Engineer: What is the target?

Analyst: A TriTu family immunity protein from Capnocytophaga, possibly just one domain. The site in question spans several strands and their loops.

Engineer: The target sequence is MNTLSMIDVEPFIKEVLEKKIPEENIRSFGEHNQGIVVDFETETHLKRFTVWRDYLRCDYEALCIATDELSVYESEEFDNVEQLIGIFDRFYHNVSPSS

The starting antibody Fv is VH: QVQLKESGPGLVAPSQSLSITCTVSGFSLTNNAVHWVRQPPGKGLEWLGIIARRGNTDYDSALMSRLSISKDNSKSQVFLKMNSLQSTDTAMYYCASKKYFSFHGLNYWGQGTLVTVSA VL: DVLMTQTPLSLPVSLGDQASISCRSSQIPVNKVDELALEWYLQKPGQSPKLLIYKVSNRFSGVPDRFSGSGSGTDFTLKISGVEAEDLGVYYCFQYIKGTGTFGGGTQLEIK

Co-folded model of the target and the binder:
Amino acid sequence: MNTLSMIDVEPFIKEVLEKKIPEENIRSFGEHNQGIVVDFETETHLKRFTVWRDYLRCDYEALCIATDELSVYESEEFDNVEQLIGIFDRFYHNVSPSS
Amino acid sequence: QVQLKESGPGLVAPSQSLSITCTVSGFSLTNNAVHWVRQPPGKGLEWLGIIARRGNTDYDSALMSRLSISKDNSKSQVFLKMNSLQSTDTAMYYCASKKYFSFHGLNYWGQGTLVTVSA
Amino acid sequence: DVLMTQTPLSLPVSLGDQASISCRSSQIPVNKVDELALEWYLQKPGQSPKLLIYKVSNRFSGVPDRFSGSGSGTDFTLKISGVEAEDLGVYYCFQYIKGTGTFGGGTQLEIK
């Protein structure tokens, strides 16, 4: 079986994402009915990363601190935890998706 | 509990300057931007400008030569200054903000303060 | 300069009717986030404006589901299914893009 199940890996995903963000920059980190949501701040942006429980999909959005404008709003699918972590790393560092 | 309150001069003579203070409570100006909006009597809303949490400002292009927005984070106050007032600057003046970590629009508004410019 | 044109300027309705308010931006969006930068506000008589809709179609907390927003590009619509007395007032669309905010001219919803 090669299909990723969010139920089986969700605790691991939470632990990994929590460790990638400096504790002082995390504004909230929790679960809601639809999955994992982490709100955090970088030097330049207010950011939200959502991992959906029922779909192998994440959403990410950001507001530019300097302008208070929405600057990113995207959705991406993933096949495994490594891809999800890669998506988060690009988003955390303001890197556009690449092929 | 988030609150914003505008305090202004009420009546001002033409050609003079307007100064309005927005005092905020229940949130920090180091975490939140503040917008200024006005409404002439019987007319629509007009956006004036913004001061972002780090102090960057932007203004309506038609008014920018006469507008200045500043703030004092430690006093929880945002200031609007407008020079060279004319009767067309008579309006209710509002400050407005988002909640911290809100991807919503402007969900907190002050009650407004009326400024009348009369000869 | 950006213009936000609202139609109609005045919209008389009977309670229970559907109301539809249109907003057109003179600014052509260059990306998806510009397209999403559309909000709707209601101002009741003697009150400050209140946020209804953000990012085109998302209802703000506490806004009844009879309110719905839609649109893309430069054309946006607010619909109210089953208008109630508490819905009366002036509706404004708003965009904040590239450091510039612009309100529409307003649409007054009133009982006929």

Analyst: Numbering is sequential along each chain. Binder residues are marked VH or VL, and unmarked ones are the target's. All structures and outcomes here are computed, with no experimental check. The reference, meaning the best design so far, is initially this Fv, which has no reliable pose and thus no known contacts.

Engineer: The first step changes VH R to Y at position 53, VH F to A at position 103 and VL K to Y at position 98. Does it outperform the reference?

Analyst: No, it is predicted to underperform. Its placement remains uncertain, so contacts offer no explanation.

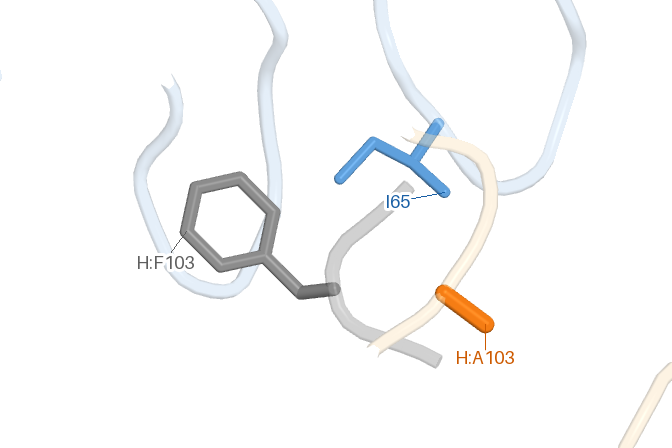
VH F103A near I65, with the old binder overlaid on the new pose, the old side chain gray, the new orange and target residues blue. Dashes in these pictures mark polar contacts in a single prediction; the discussion ignores those that don't recur across predictions.

Engineer: Is the interaction likely to be reinforced by VH I to L at position 50 and N to D at position 56, both in CDR-H2?

Analyst: No, likely undermined. Again no dependable pose emerges.

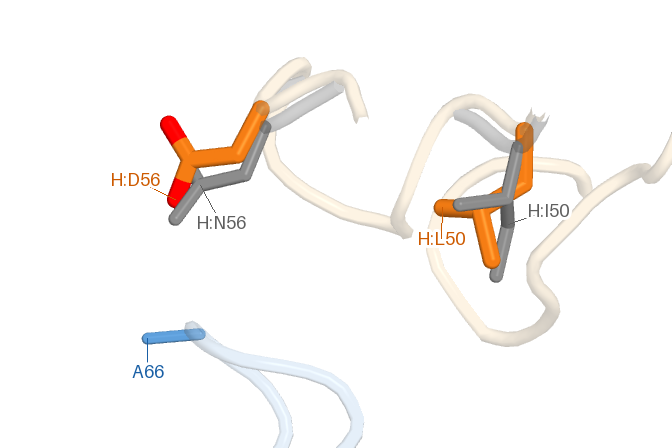
VH I50L and N56D near A66, with the old binder overlaid on the new pose.

Engineer: How does VH A to D at position 33, in CDR-H1, fare with VH Y to H at position 100, in CDR-H3?

Analyst: Worse, by prediction. The added polarity leaves the docking unresolved.

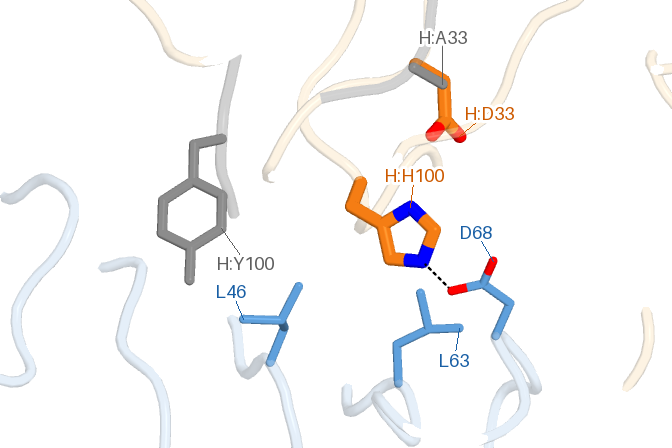
VH A33D and Y100H near L46, L63 and D68, with the old binder overlaid on the new pose.

Engineer: Suppose I say VH I to V at position 50, VH Y to K at position 100 and VL L to G at position 36 would impair recognition. True?

Analyst: True, in the prediction. With no settled pose, the cause is unclear.

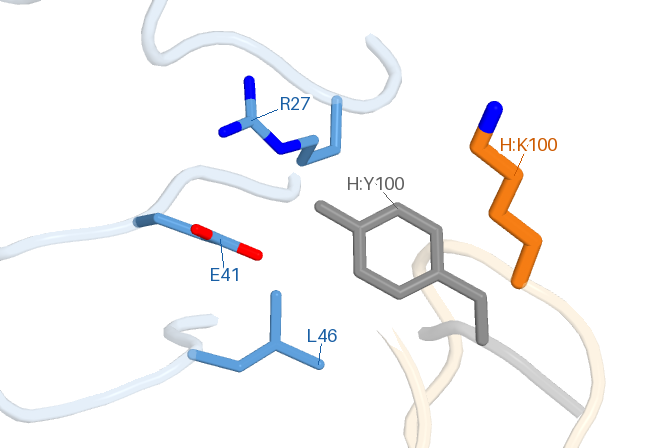
VH Y100K beside R27, E41 and L46.

Engineer: Now VL V to T at position 30, in CDR-L1, and Y to R at position 96, in CDR-L3. Does that beat the reference?

Analyst: Yes, it is predicted to do far better, and becomes the reference. A pose appears, with VL R96 packing and forming a salt bridge against E69 while hydrogen-bonding to the T67 backbone. VL T30 makes no lasting contact, so arginine meeting an acidic loop is the likelier cause, though the edits are not separated.

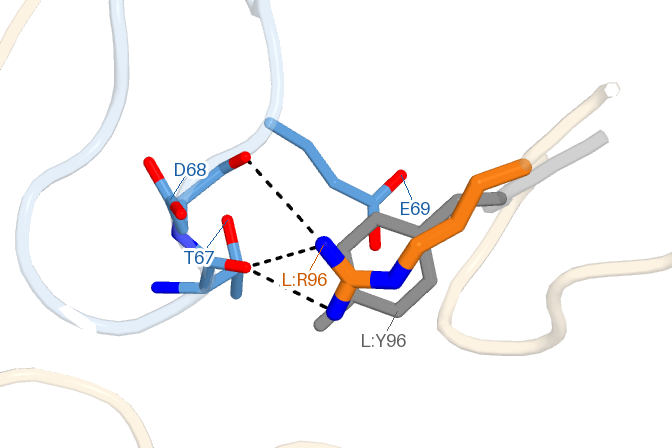
VL Y96R beside T67, D68 and E69.

Engineer: Next come VH I to L at position 50, VH A to S at position 52 and VL K to G at position 98. The old residues respectively graze T67 and D68, graze I65 and A66, and hydrogen-bond through the backbone to E69. Is the interaction reinforced?

Analyst: No, likely undermined severely, and the pose becomes unreliable. Glycine may loosen the loop holding E69, but any of the edits could contribute.

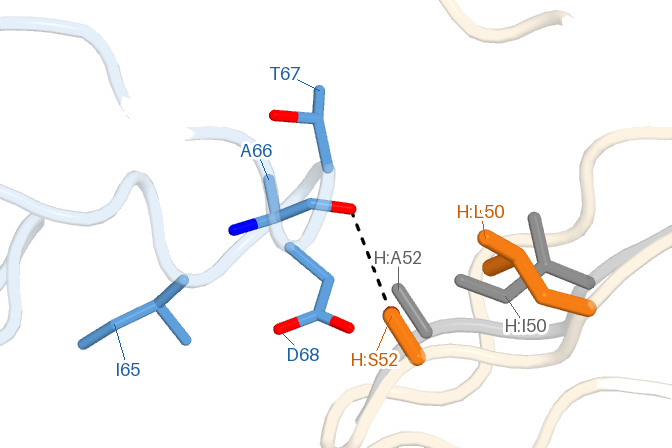
VH I50L and A52S beside I65, A66, T67 and D68.

Engineer: Take VH I to L at position 50, N to D at position 56 and K to D at position 99. VH I50 skims T67 and D68, VH N56 skims A66, and VH K99 has no steady partner. How does this fare?

Analyst: Better, by prediction, so it is the new reference. VH D56 packs on A66, while the other two touch the target much as before. VH H35 gains a hydrogen bond to D68, VH Y100 one to E41, and VH A52 settles against A66, although VH F101 leaves L63 and I65, and VL L36 leaves L70. The first two edits lost ground earlier, so their value may depend on VL R96 or VH D99.

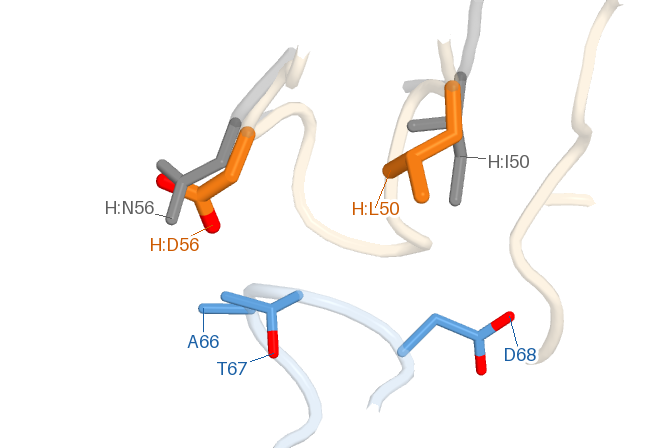
VH I50L and N56D beside A66, T67 and D68.

Engineer: Consider VH A to R at position 52, VH R to Y at position 54 and VL V to F at position 33. VH A52 rests on A66, VH R54 on I65 with a hydrogen bond to the E43 backbone, and VL V33 on L70, S71 and V72. Would recognition suffer?

Analyst: Yes, badly in the prediction, with no trustworthy pose left. Large side chains probably crowd places where small ones fit.

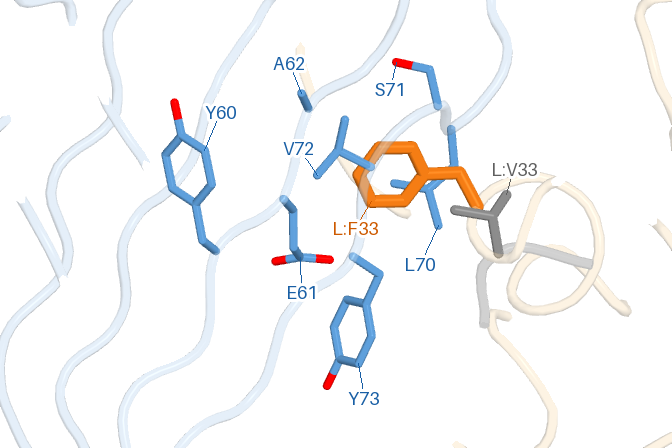
VL V33F overlaid on the earlier pose, near E61 and L70 to Y73.

Engineer: What of VL R to Y at position 96 and K to Q at position 98? The arginine holds T67 and E69, and the lysine brushes E69. Does the variant outperform the reference?

Analyst: No, it is predicted to underperform by far. The pose changes, and neither new residue keeps a contact. Removing positive charge beside E69 plausibly releases an anchor.

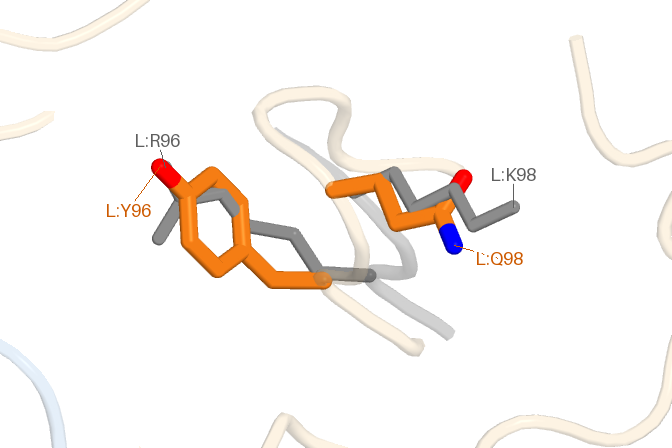
VL R96Y and K98Q, with the old binder overlaid on the new pose and no target residue close enough to draw.

Engineer: VH A52 lies against A66, and VL L36 against Y73. Would VH A to S at position 52 and VL L to V at position 36 reinforce the interaction?

Analyst: Yes, likely reinforced, and this becomes the reference. Both keep their partners. VL K32 trades Y73 for a salt bridge with E74, VL K55 reaches Y73, and VH F101 reaches E41. VH R54 loses its E43 bond, and VH F103 leaves L70. The smaller valine may let its neighbors settle, but the serine could matter too.

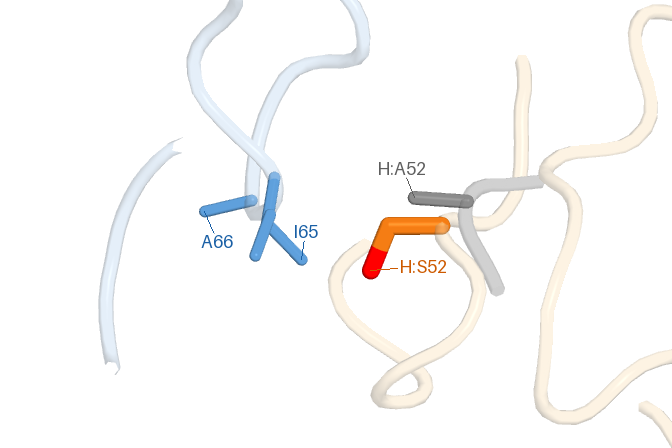
VH A52S beside I65 and A66.

Engineer: How do VH L to K at position 50 and Y to S at position 100 fare? The leucine packs on T67, and the tyrosine lies on R27, hydrogen-bonding to it and E41.

Analyst: Far worse, by prediction, and the docking turns uncertain. Serine probably cannot span the tyrosine's reach, and lysine may put charge in a tight space.

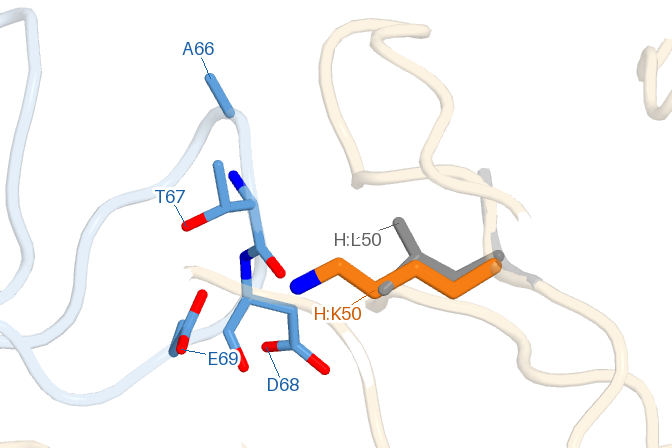
VH L50K overlaid on the earlier pose, near A66 to E69.

Engineer: VH D58 grazes T67, while VH F103 covers L46, K47, R48, E61, A62 and L63. I propose that VH D to T at position 58 with F to N at position 103 impairs recognition. True?

Analyst: True, as modelled. VH T58 only brushes A66 and T67. VH N103 hydrogen-bonds to E61 and touches L70, but that seems poor compensation for the ring's broad packing.

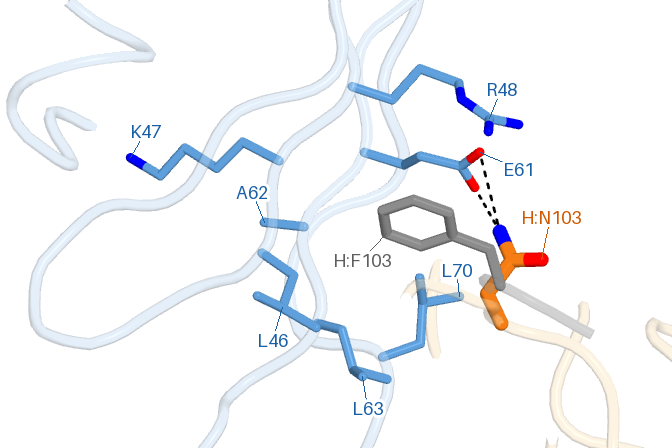
VH F103N among L46 to R48, E61 to L63 and L70.

Engineer: Now VH S to N at position 102, which skims L63, and VL V to F at position 36, which packs on Y73. Does this outperform the reference?

Analyst: No, it is predicted to underperform. Both partners remain, while VH K98 gains a bond to the D68 backbone and VH F101 leaves E41. Extra bulk may shift the fit, but the contacts settle little.

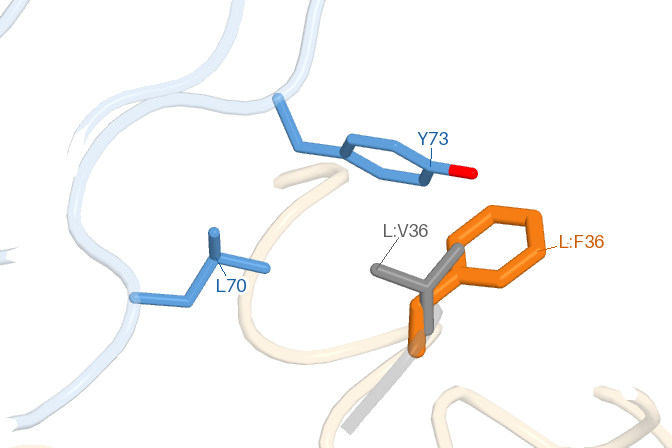
VL V36F beside L70 and Y73.

Engineer: Is the interaction reinforced by VH S to H at position 102 and F to T at position 103, which replace the light touch on L63 and the ring spanning the strands?

Analyst: No, likely undermined. Neither new residue holds the target, and VH Y100 loses its bonds to R27 and E41. New contacts from VH K98 to D68 and VH Y100 to L46 apparently cannot offset the loss.

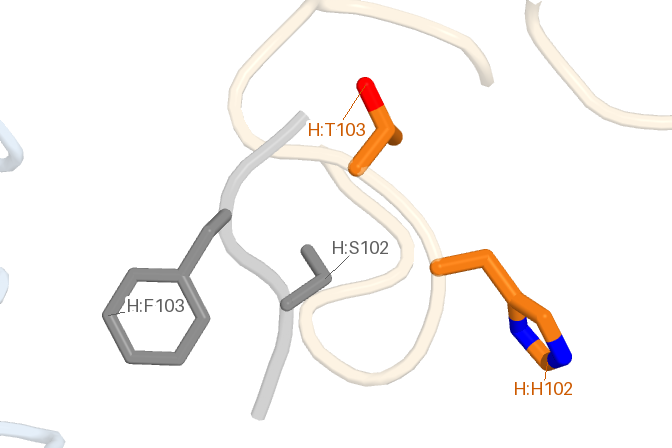
VH S102H and F103T, with the old binder overlaid on the new pose and no target residue close enough to draw.

Engineer: How does reverting VH D to N at position 56 and VL V to L at position 36 fare? These now rest on A66 and Y73, respectively.

Analyst: Far worse, in the prediction. Both contacts persist, VH R54 regains E43, VH F103 regains L70, and VH F101 leaves E41. Such modest shifts do not explain so large a drop.

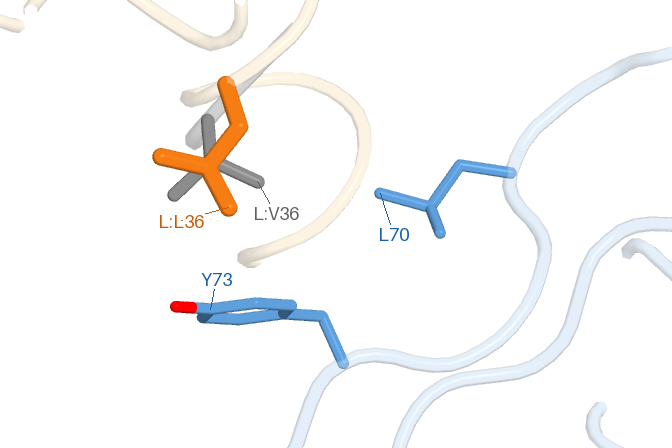
VL V36L beside L70 and Y73.

Engineer: Take VH R to Y at position 53, D to S at position 58 and F to G at position 103. The arginine pairs with E41 and packs on I65, the aspartate grazes T67, and the ring covers the strands. Would recognition be impaired?

Analyst: Yes, heavily, by prediction. VH Y53 hydrogen-bonds to E41 and packs on L46 and I65, VH R54 takes over the salt bridge, and VH S58 stays peripheral. VH G103 only skims E61, so lost aromatic packing is again the likely cost.

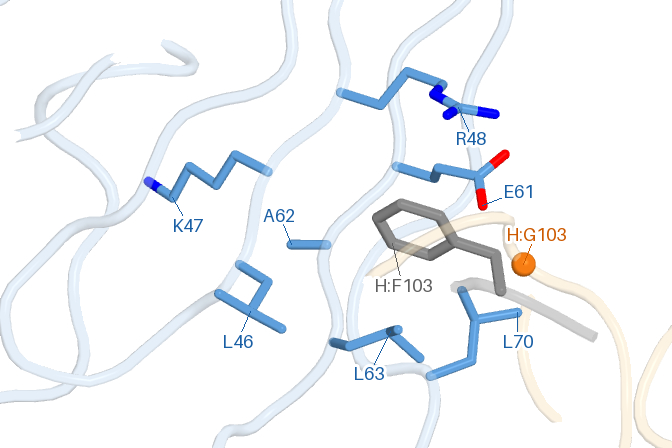
VH F103G among L46 to R48, E61 to L63 and L70.

Engineer: Consider VL K to P at position 32 and R to Y at position 96. The lysine pairs with E74, and the arginine packs on E69 and bonds to the T67 and D68 backbones. Does this beat the reference?

Analyst: No, it is predicted to fall far short, with no credible pose. Both edits remove positive charge facing acidic residues, and proline may also distort CDR-L1.

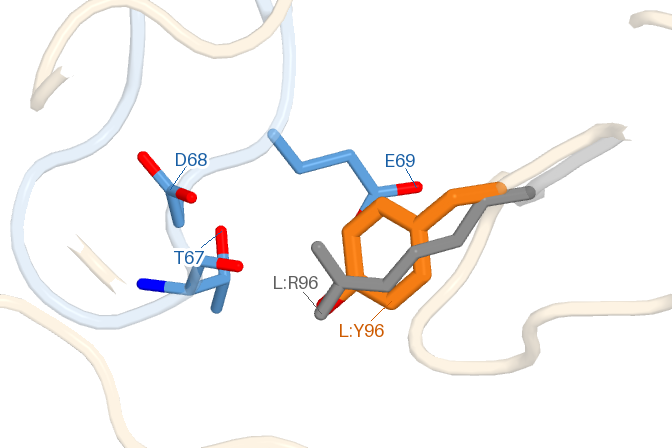
VL R96Y overlaid on the earlier pose, near T67, D68 and E69.

Engineer: Which design is best overall?

Analyst: The one from step ten, predicted to be far better than the start, with a confident interface. It carries VH L50, S52, D56 and D99, and VL T30, V36 and R96.

Its sequence is VH: QVQLKESGPGLVAPSQSLSITCTVSGFSLTNNAVHWVRQPPGKGLEWLGLISRRGDTDYDSALMSRLSISKDNSKSQVFLKMNSLQSTDTAMYYCASKDYFSFHGLNYWGQGTLVTVSA VL: DVLMTQTPLSLPVSLGDQASISCRSSQIPTNKVDEVALEWYLQKPGQSPKLLIYKVSNRFSGVPDRFSGSGSGTDFTLKISGVEAEDLGVYYCFQRIKGTGTFGGGTQLEIK

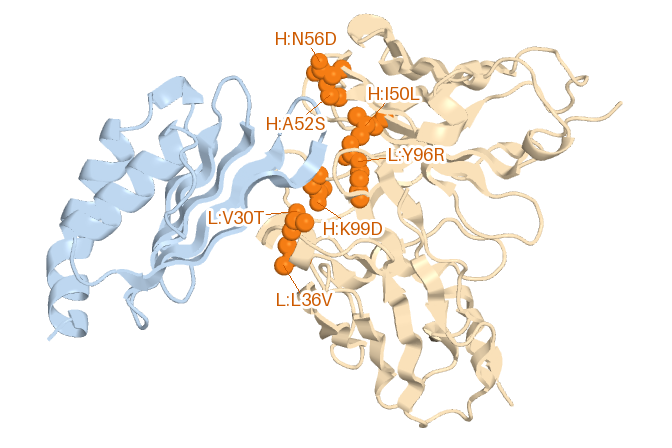
The final complex, with the target pale blue, the binder pale orange and side chains changed from the start as orange spheres.

Engineer: What does this target want from a binder?

Analyst: The predictions favor positive side chains facing its acids: VL R96 at the T67 to E69 loop, VH K98 at D68, VH R53 at E41, VL K32 at E74 and VL K55 at E61. They favor aromatics across the strands, with VH Y100 at R27 and E41, and VH F101 and F103 around L46 and K47. Compact residues suit the close approaches: VH S52 and D56 at A66, VH L50 at T67, and VL V33 and V36 along L70 to Y73.

Edits always came in groups, so individual roles are inferred. Still, the predictions argue against losing VL R96, shrinking VH Y100 or F103, or adding bulk at VH position 52 or VL positions 33 and 36.